# Fitting an antibody to a GIY-YIG domain protein

How does an antibody cover a greasy patch while also satisfying the charges and exposed backbone around it? That is the problem at this site on a bacterial GIY-YIG domain-containing protein, where helices and loops present leucines and tyrosines alongside glutamates and arginines. All structures and binding outcomes here are computed rather than measured.

The target sequence is: MAAEAAPVAAKGARRPREKRHHHHVYVVELADQVWNEPRFRKANPDYRLGMPFVYVGMTGLDPDLRFDKHKAGIQANRFVFDYGLRLLPRLYEVYNPMPYEAAREMEVELAIGLREAGYGVWQA

The starting antibody Fv, with heavy (VH) and light (VL) variable domains, is: VH: QVQLQQSGPRLVRPSQTLSLTCAISGDSVSSSESAWSWIRQSPSRGLEWLGRTFYGSQWYNDYAVSVKSRITVNPDTSRNQFTLQLNSVTPEDTALYYCARAGDGPLAYGGLFDYWGQGTLVTVSS VL: QSALTQPASVSGSPGQSITISCTGTSSGVKRIFFVSWYQQHPDKAPKVLLYELKPASSGVSSRFSGSKSGNTASLTISGLQAEDQADYHCSSFTKKQPFVFGGGTKLTVL

Backbone model:
């Protein structure tokens, strides 16, 4: 796929794009009942009581659209389908958009950071 | 508009318990959208977060490692306030004490302290 | 503070841009996330400026901006004004507690 486009002042409709910044990390709040899942608990040995439960993902779509697809069961993560409540933009919006490789790395780093902060986390 | 009003003694003897109260208007201490913290400030240590209380499925507390063995932060829903108790104080606990709200509750990791009390200078001395 | 390192002081002239750094230490903040910045004038409580590199409210001047590179977060103040003379604090978290503050930076406007 093509790289991202040149600066706005040089708007050529016909030229190939530079590397694109259209990938996103996102964070979904999960219902407290997710803690009843043994696999979720096993993934969160450092969970701090009272902290939120979240899913961290990456997408080439707008996070709102990706969340809607999860809730509709379309290429969905099971925890987001069963327990997803809403996006938490304040935890991720500052990082978006990014190139694919950067988003993949940020997905991992954000999941680690949230776990270190005591959240219950499921990472894609 | 949210306001935080502090009260409590300004002089405490070593080995005694420091007790401060923070009264809340414009929000509820039991709001699941907010968390309630005590923070102190001294020339030698700067700003130092001490602990918080917040309501989720139940009441929860978090305490700073440095004071964890001596601190309690309690809500009082009937008076819409929360308190700090710091036991066994020494002169090193002399500081300006603030209460503060984190407006995103436990989600405001790293600090979104959007409302602060006026501050109470507490001196610990004989 | 050993958890977050800030310069003790910085200075600038009116109209200049200045940057204040906040670096996590290996013994404290190993991954700098959820960084907030506070402005504190003498004898006043701190006032939140930025959370996660963005203004904490619409009342925060666009002259204040945040950035992050590696384990360092930065507050930049452009178009420096006399009223910007204050102490500036960063905050993040450690594995053991949800909030830690940097040691603070005194900004002098010359």
């Amino acid at each position: 796929m093509a790289a991202e486009a040149a600066p706005v002042a040089a708007k050529g409709a016909r030229r190939p794009r530079e590397k694109r910044h259209h990938h996103h990390v996102y964070v979904v709040e999960l219902a407290d009942q997710v803690w009843n899942e043994p696999r979720f608990r096993k993934a969160n040995p450092d969970y701090r009581l009272g902290m939120p439960f979240v899913y961290v993902g990456m997408t080439g779509l707008d996070p709102d659209l990706r969340f809607d697809k999860h809730k509709a069961g379309i290429q969905a993560n099971r925890f987001v389908f069963d327990y997803g409540l809403r996006l938490l933009p304040r935890l991720y919006e500052v990082y978006n958009p990014m190139p694919y490789e950067a988003a993949r790395e940020m997905e991992v780093e954000l999941a680690i950071g949230l776990r270190e902060a005591g959240y219950g986390v499921w990472q894609a | 508009q949210v306001q935080l009003q502090q009260s409590g003694p300004r002089l405490v003897r070593p080995s005694q318990t420091l007790s401060l109260t923070c009264a809340i208007s414009g929000d509820s201490v039991s709001s699941s959208e907010s968390a309630w913290s005590w923070i102190r400030q001294s020339p030698s240590r700067g700003l130092e977060w001490l602990g918080r209380t917040f309501y989720g499925s139940q009441w929860y507390n978090d305490y700073a490692v440095s004071v964890k063995s001596r601190i309690t932060v309690n809500p009082d829903t009937s008076r819409n306030q929360f308190t700090l108790q710091l036991n066994s104080v020494t002169p090193e606990d002399t500081a300006l004490y603030y209460c503060a709200r984190a407006g995103d509750g436990p989600l405001a990791y790293g600090g979104l302290f959007d409302y602060w009390g006026q501050g109470t200078l507490v001196t610990v001395s004989s | 503070q050993s958890a977050l390192t800030q310069p003790a002081s910085v200075s600038g002239s009116p109209g200049q841009s200045i940057t204040i750094s906040c670096t996590g230490t290996s013994s404290g903040v190993k991954r700098i996330f959820f960084v907030s910045w506070y402005q504190q004038h003498p004898d006043k409580a701190p006032k939140v400026l930025l959370y996660e590199l963005k203004p904490a409210s619409s009342g925060v001047s666009s002259r204040f901006s945040g950035s992050k590179s590696g384990n360092t977060a930065s507050l930049t103040i452009s178009g420096l004004q006399a009223e910007d003379q204050a102490d500036y604090h960063c905050s993040s978290f450690t594995k053991k507690q949800p909030f830690v503050f940097g040691g603070g930076t005194k900004l002098t406007v010359l």

Numbering runs sequentially along each chain and follows no antibody scheme. Binder residues carry VH or VL, and the others belong to the target. Each round is compared with the reference, the best design so far.

1. Suppose VH G105Y enters the third heavy-chain loop, CDR-H3. What happens to binding? Probably little change, by the prediction. The glycine has no steady contact, and the tyrosine only grazes target G50 and M51. Small packing gains elsewhere come with losses, including the salt bridge from VL K54 to E93. The starting design remains the reference.

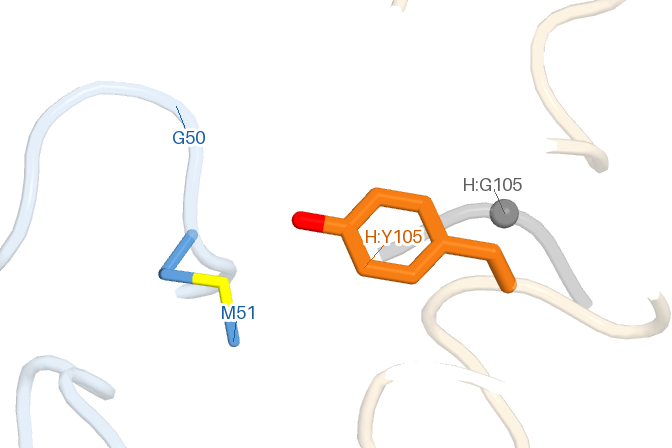
VH G105Y beside target G50 and M51, with the old side chain gray, the new one orange and target residues blue. Throughout, dashed lines are the polar contacts of just the one model drawn; a bond that most other predictions lack is treated as absent in the text.

2. Tighter or looser binding after VH G56N and VL F34Y? Tighter, the prediction says. In CDR-H2, VH N56 hydrogen-bonds to the backbone of target G50, where glycine had no lasting contact. In CDR-L1, VL Y34 keeps the phenylalanine's packing against L91 and L114 and adds a hydrogen bond to the L91 backbone. Both replacements plausibly help by giving backbone groups a polar partner, though their contributions cannot be separated. Both go into the reference.

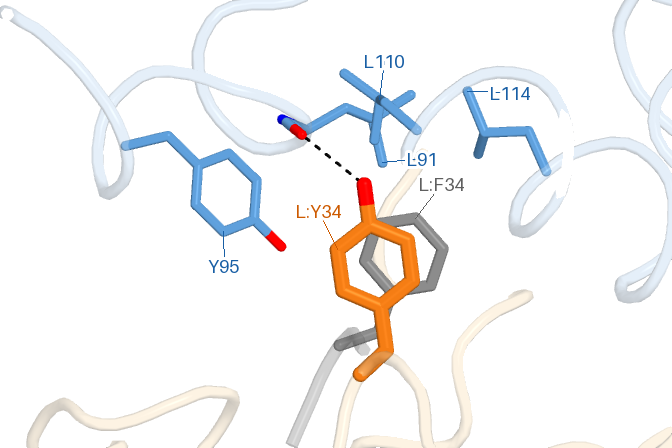
VL F34Y with target L91, Y95, L110 and L114.

3. If we introduce VH G105Y into this new reference, should we expect the binder to improve? Yes, improvement is expected. Where glycine makes no steady contact, the tyrosine now lies against target E29 and P52 and hydrogen-bonds to E29. The same replacement made little difference in round 1, so the two intervening changes may position the binder to let the ring reach these partners. The tyrosine is carried forward.

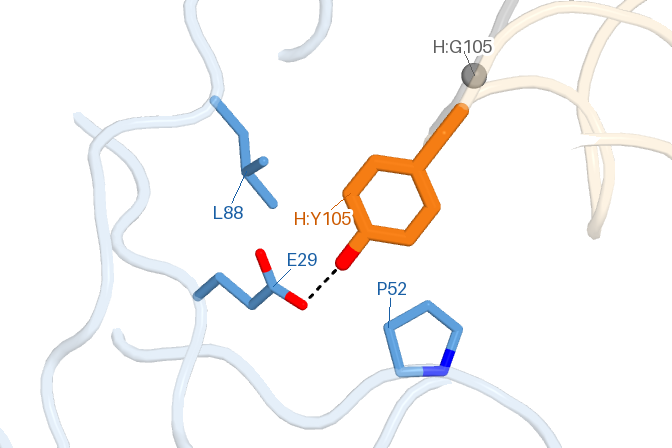
VH G105Y with target E29, P52 and L88.

4. Do VH N56L and VH Y109R together improve, impair or maintain binding? They likely impair it, as modelled. Leucine's side chain cannot make the asparagine's hydrogen bond and merely brushes target G50. In CDR-H3, arginine still rests against M51 and P52, but brings a charge to nonpolar partners that may prefer a ring. Either change could be responsible, and neither is kept.

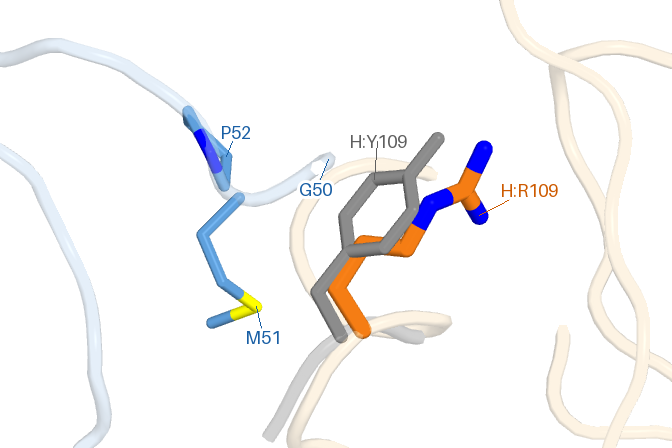
VH Y109R with target G50, M51 and P52.

5. Does VL F33K sacrifice binding strength, preserve it or add to it? A great deal of predicted strength is sacrificed. The CDR-L1 phenylalanine sits against target Y95, L110 and G113, a largely nonpolar helical surface. The lysine variant cannot be placed reliably, so its contacts are unknown. Losing the ring and offering a charge in its place is a likely cause. The reference stands.

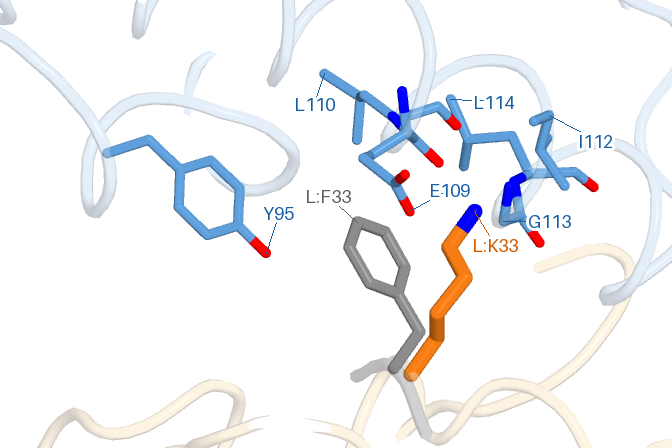
VL F33K laid onto the earlier design's pose, with target Y95, E109, L110, I112, G113 and L114.

6. Gain, loss or no change from VH L107F with VL Y34R? A large computed loss. In CDR-H3, phenylalanine touches target R90 just as leucine does. VL R34 keeps the tyrosine's contacts with L91 and adds hydrogen bonds to Y95 and the R90 backbone, but gives up L114. Those extra bonds may not repay the cost of placing a charge among leucines, although the VH replacement could also contribute. Both are dropped.

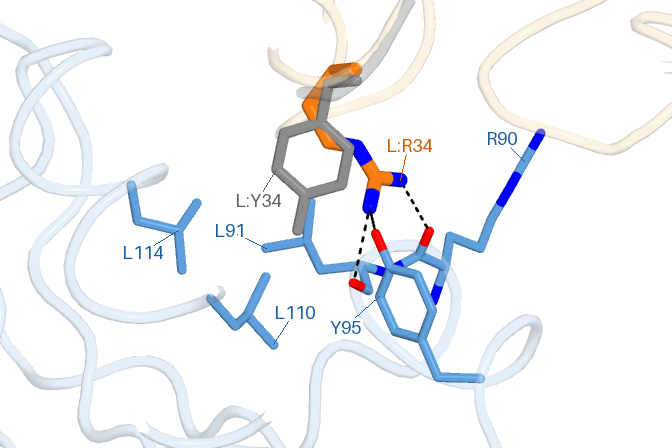
VL Y34R with target R90, L91, Y95, L110 and L114.

7. Suppose the binder takes VH Y105E. What happens to binding? It is predicted to weaken sharply. The tyrosine bonds to target E29 and covers P52, while the glutamate variant yields no trustworthy arrangement of the complex. A reasonable inference is that it both removes the ring's packing and sets one negative charge near another. The tyrosine stays.

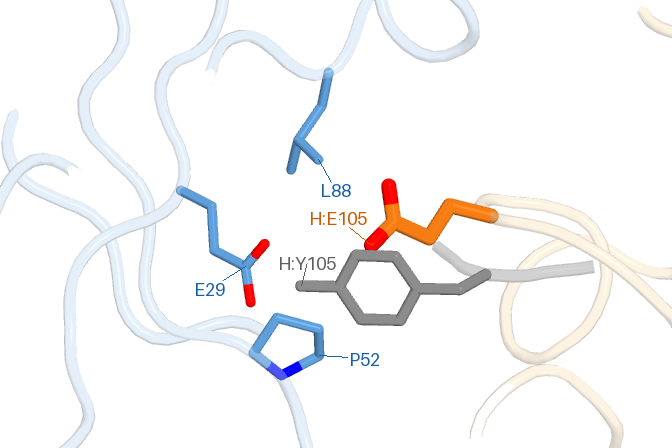
VH Y105E with target E29, P52 and L88.

8. Tighter or looser after VL E52V and VL T94L? Much looser, as modelled. In CDR-L2, VL E52 hydrogen-bonds to target Y95, and in CDR-L3, VL T94 makes a backbone hydrogen bond with R48. Neither nonpolar replacement holds a steady contact. The binder also shifts, separating VH Y105 from E29, and a new salt bridge from VH D62 to R48 apparently fails to compensate. The original polar contacts may help orient the whole Fv. The reference is unchanged.

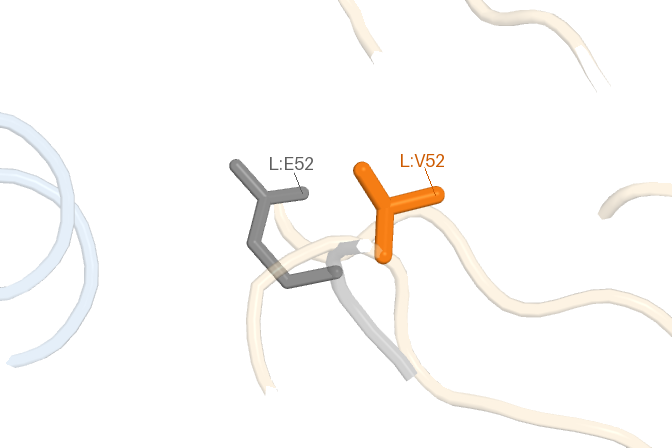
VL E52V, with the old binder laid onto the new pose and no target residue near enough to draw.

9. If we introduce VH F54H and VH Y105R, should we expect improvement? No, expect a decline. The CDR-H2 phenylalanine lies against target G50, which histidine hardly reaches. Arginine might seem a natural partner for E29, yet it only skims E29 and P52, forming no salt bridge to replace the tyrosine's hydrogen bond. Poorer fit at either position could explain the result, and neither replacement is retained.

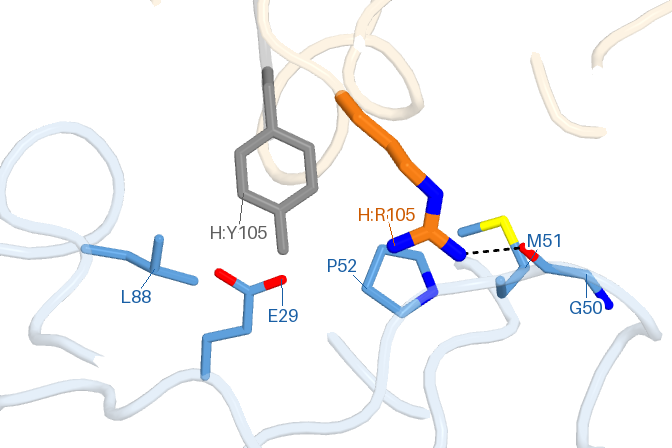
VH Y105R with target E29, G50, M51, P52 and L88.

10. Do VH Y105Q and VL R31I improve, impair or maintain binding? The prediction is that they impair it severely. They remove the ring that meets target E29 and P52, along with a CDR-L1 arginine that pairs with E109 and touches I112 and E116. The variant's placement is too uncertain to read new contacts. Lost packing, lost charge pairing or both may be at fault, and the reference holds.

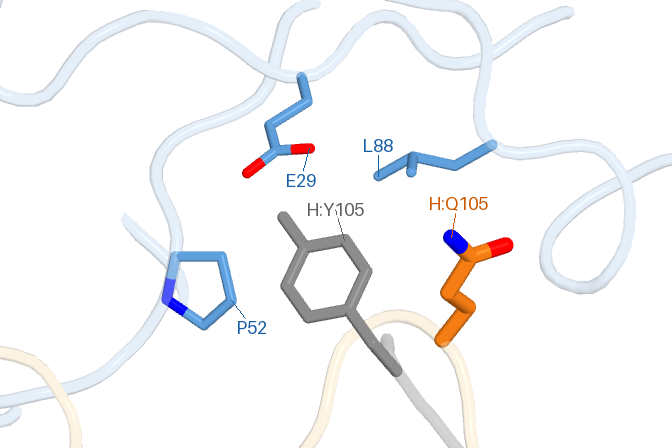
VH Y105Q with target E29, P52 and L88.

11. Does VH F54N add binding strength, preserve it or sacrifice it? Predicted strength is sacrificed. Asparagine scarcely meets target G50, and nearby VH N56 loses its hydrogen bond to that residue, although VH D62 gains a salt bridge with R48. Glycine leaves its backbone accessible, so a broad phenyl ring may cover it better than asparagine or the histidine of round 9. The phenylalanine remains.

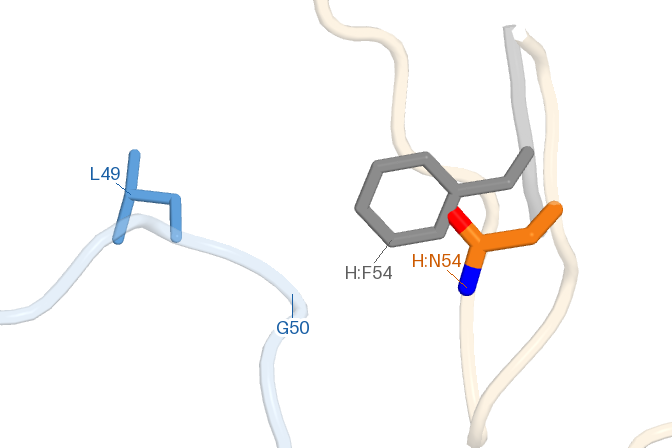
VH F54N with target L49 and G50.

12. Gain, loss or no change from VH P106A with VL F93W? A predicted loss. In CDR-H3, alanine retains the proline's contacts with target L88 and L91 and its backbone hydrogen bond to Y119, so the contacts reveal no cost there. In CDR-L3, tryptophan keeps A117 and trades E116 for Y119, while neighbouring VL T94 loses its bond with R48. The bulkier ring may disturb its loop, or losing proline may loosen CDR-H3. Neither goes forward.

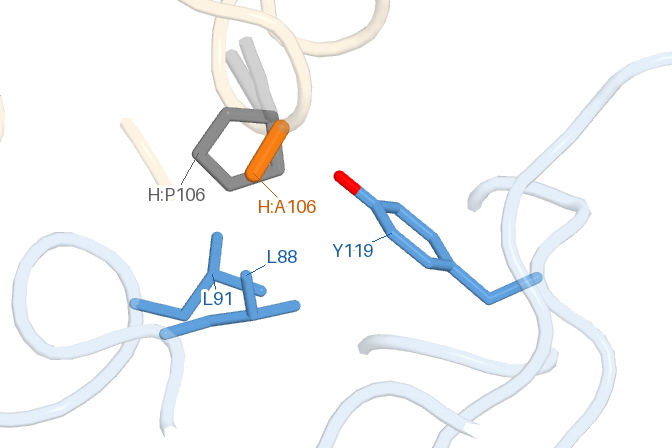
VH P106A with target L88, L91 and Y119.

13. Suppose VH G110L and VL F93V arrive together. What happens to binding? It is expected to improve. In CDR-H3, leucine reaches target Y119, where glycine offered no steady contact. Valine keeps the phenylalanine's contact with A117 but lets go of E116. Added nonpolar packing on one loop and less bulk on the other may give a better fit, though neither is tested alone. The pair joins the reference.

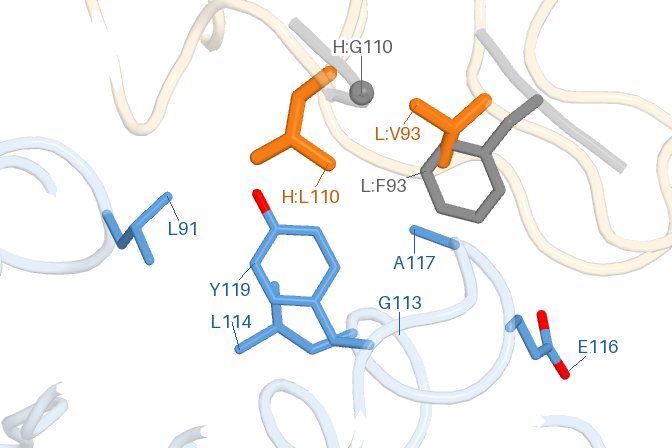
VL F93V and VH G110L with target L91, G113, L114, E116, A117 and Y119.

14. Tighter or looser binding after VH Y60E? Looser, as computed. Both side chains reach from CDR-H2 to target L49 and G50, so the contacts alone do not explain it. Possibly a carboxylate pays more than an aromatic ring to shed water beside a leucine. The tyrosine is kept.

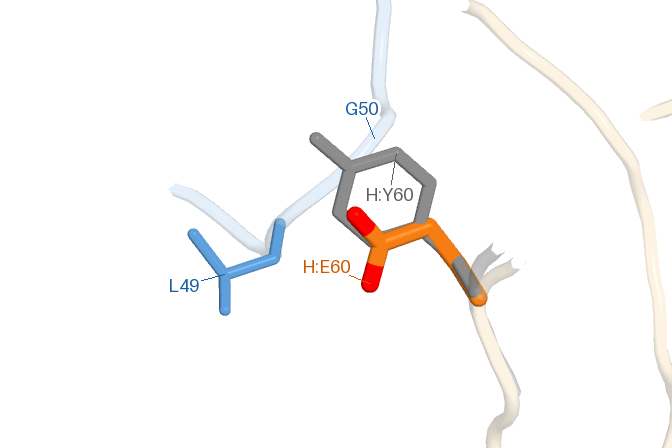
VH Y60E with target L49 and G50.

The best design overall comes from round 13 and is predicted to bind far better than the start. It carries VH G56N, VH G105Y, VH G110L, VL F34Y and VL F93V.

Its sequence is: VH: QVQLQQSGPRLVRPSQTLSLTCAISGDSVSSSESAWSWIRQSPSRGLEWLGRTFYNSQWYNDYAVSVKSRITVNPDTSRNQFTLQLNSVTPEDTALYYCARAGDYPLAYLGLFDYWGQGTLVTVSS VL: QSALTQPASVSGSPGQSITISCTGTSSGVKRIFYVSWYQQHPDKAPKVLLYELKPASSGVSSRFSGSKSGNTASLTISGLQAEDQADYHCSSVTKKQPFVFGGGTKLTVL

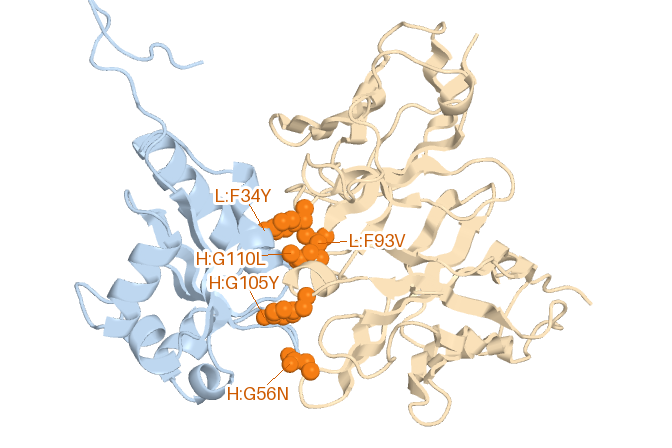
The whole final complex, with the target pale blue, the binder pale orange and side chains that differ from the start as orange spheres.

What does this target want from a binder? The predictions favor uncharged rings on its nonpolar surfaces: VL F33 on the helix around L110 and G113, and VH F54 and VH Y60 on the loop around G50. At VH 105 they favor tyrosine, provided the surrounding design lets it reach E29 and P52.

Paired replacements give less direct support to backbone-bonding side chains at VH N56 and VL Y34, and to VH L110 against Y119 combined with a compact VL V93. The favored design also keeps VH P106 and VH Y109 for packing, VL R31 paired with E109 and E116, VL E52 bonded to Y95, and VL T94 beside R48.

The predictions argue against swapping interface rings for charged or smaller polar residues, and against giving up polar contacts for plain hydrocarbon. Even an opposite charge nearby or an extra hydrogen bond is no guarantee of a predicted gain, because the whole side chain has to suit its surroundings.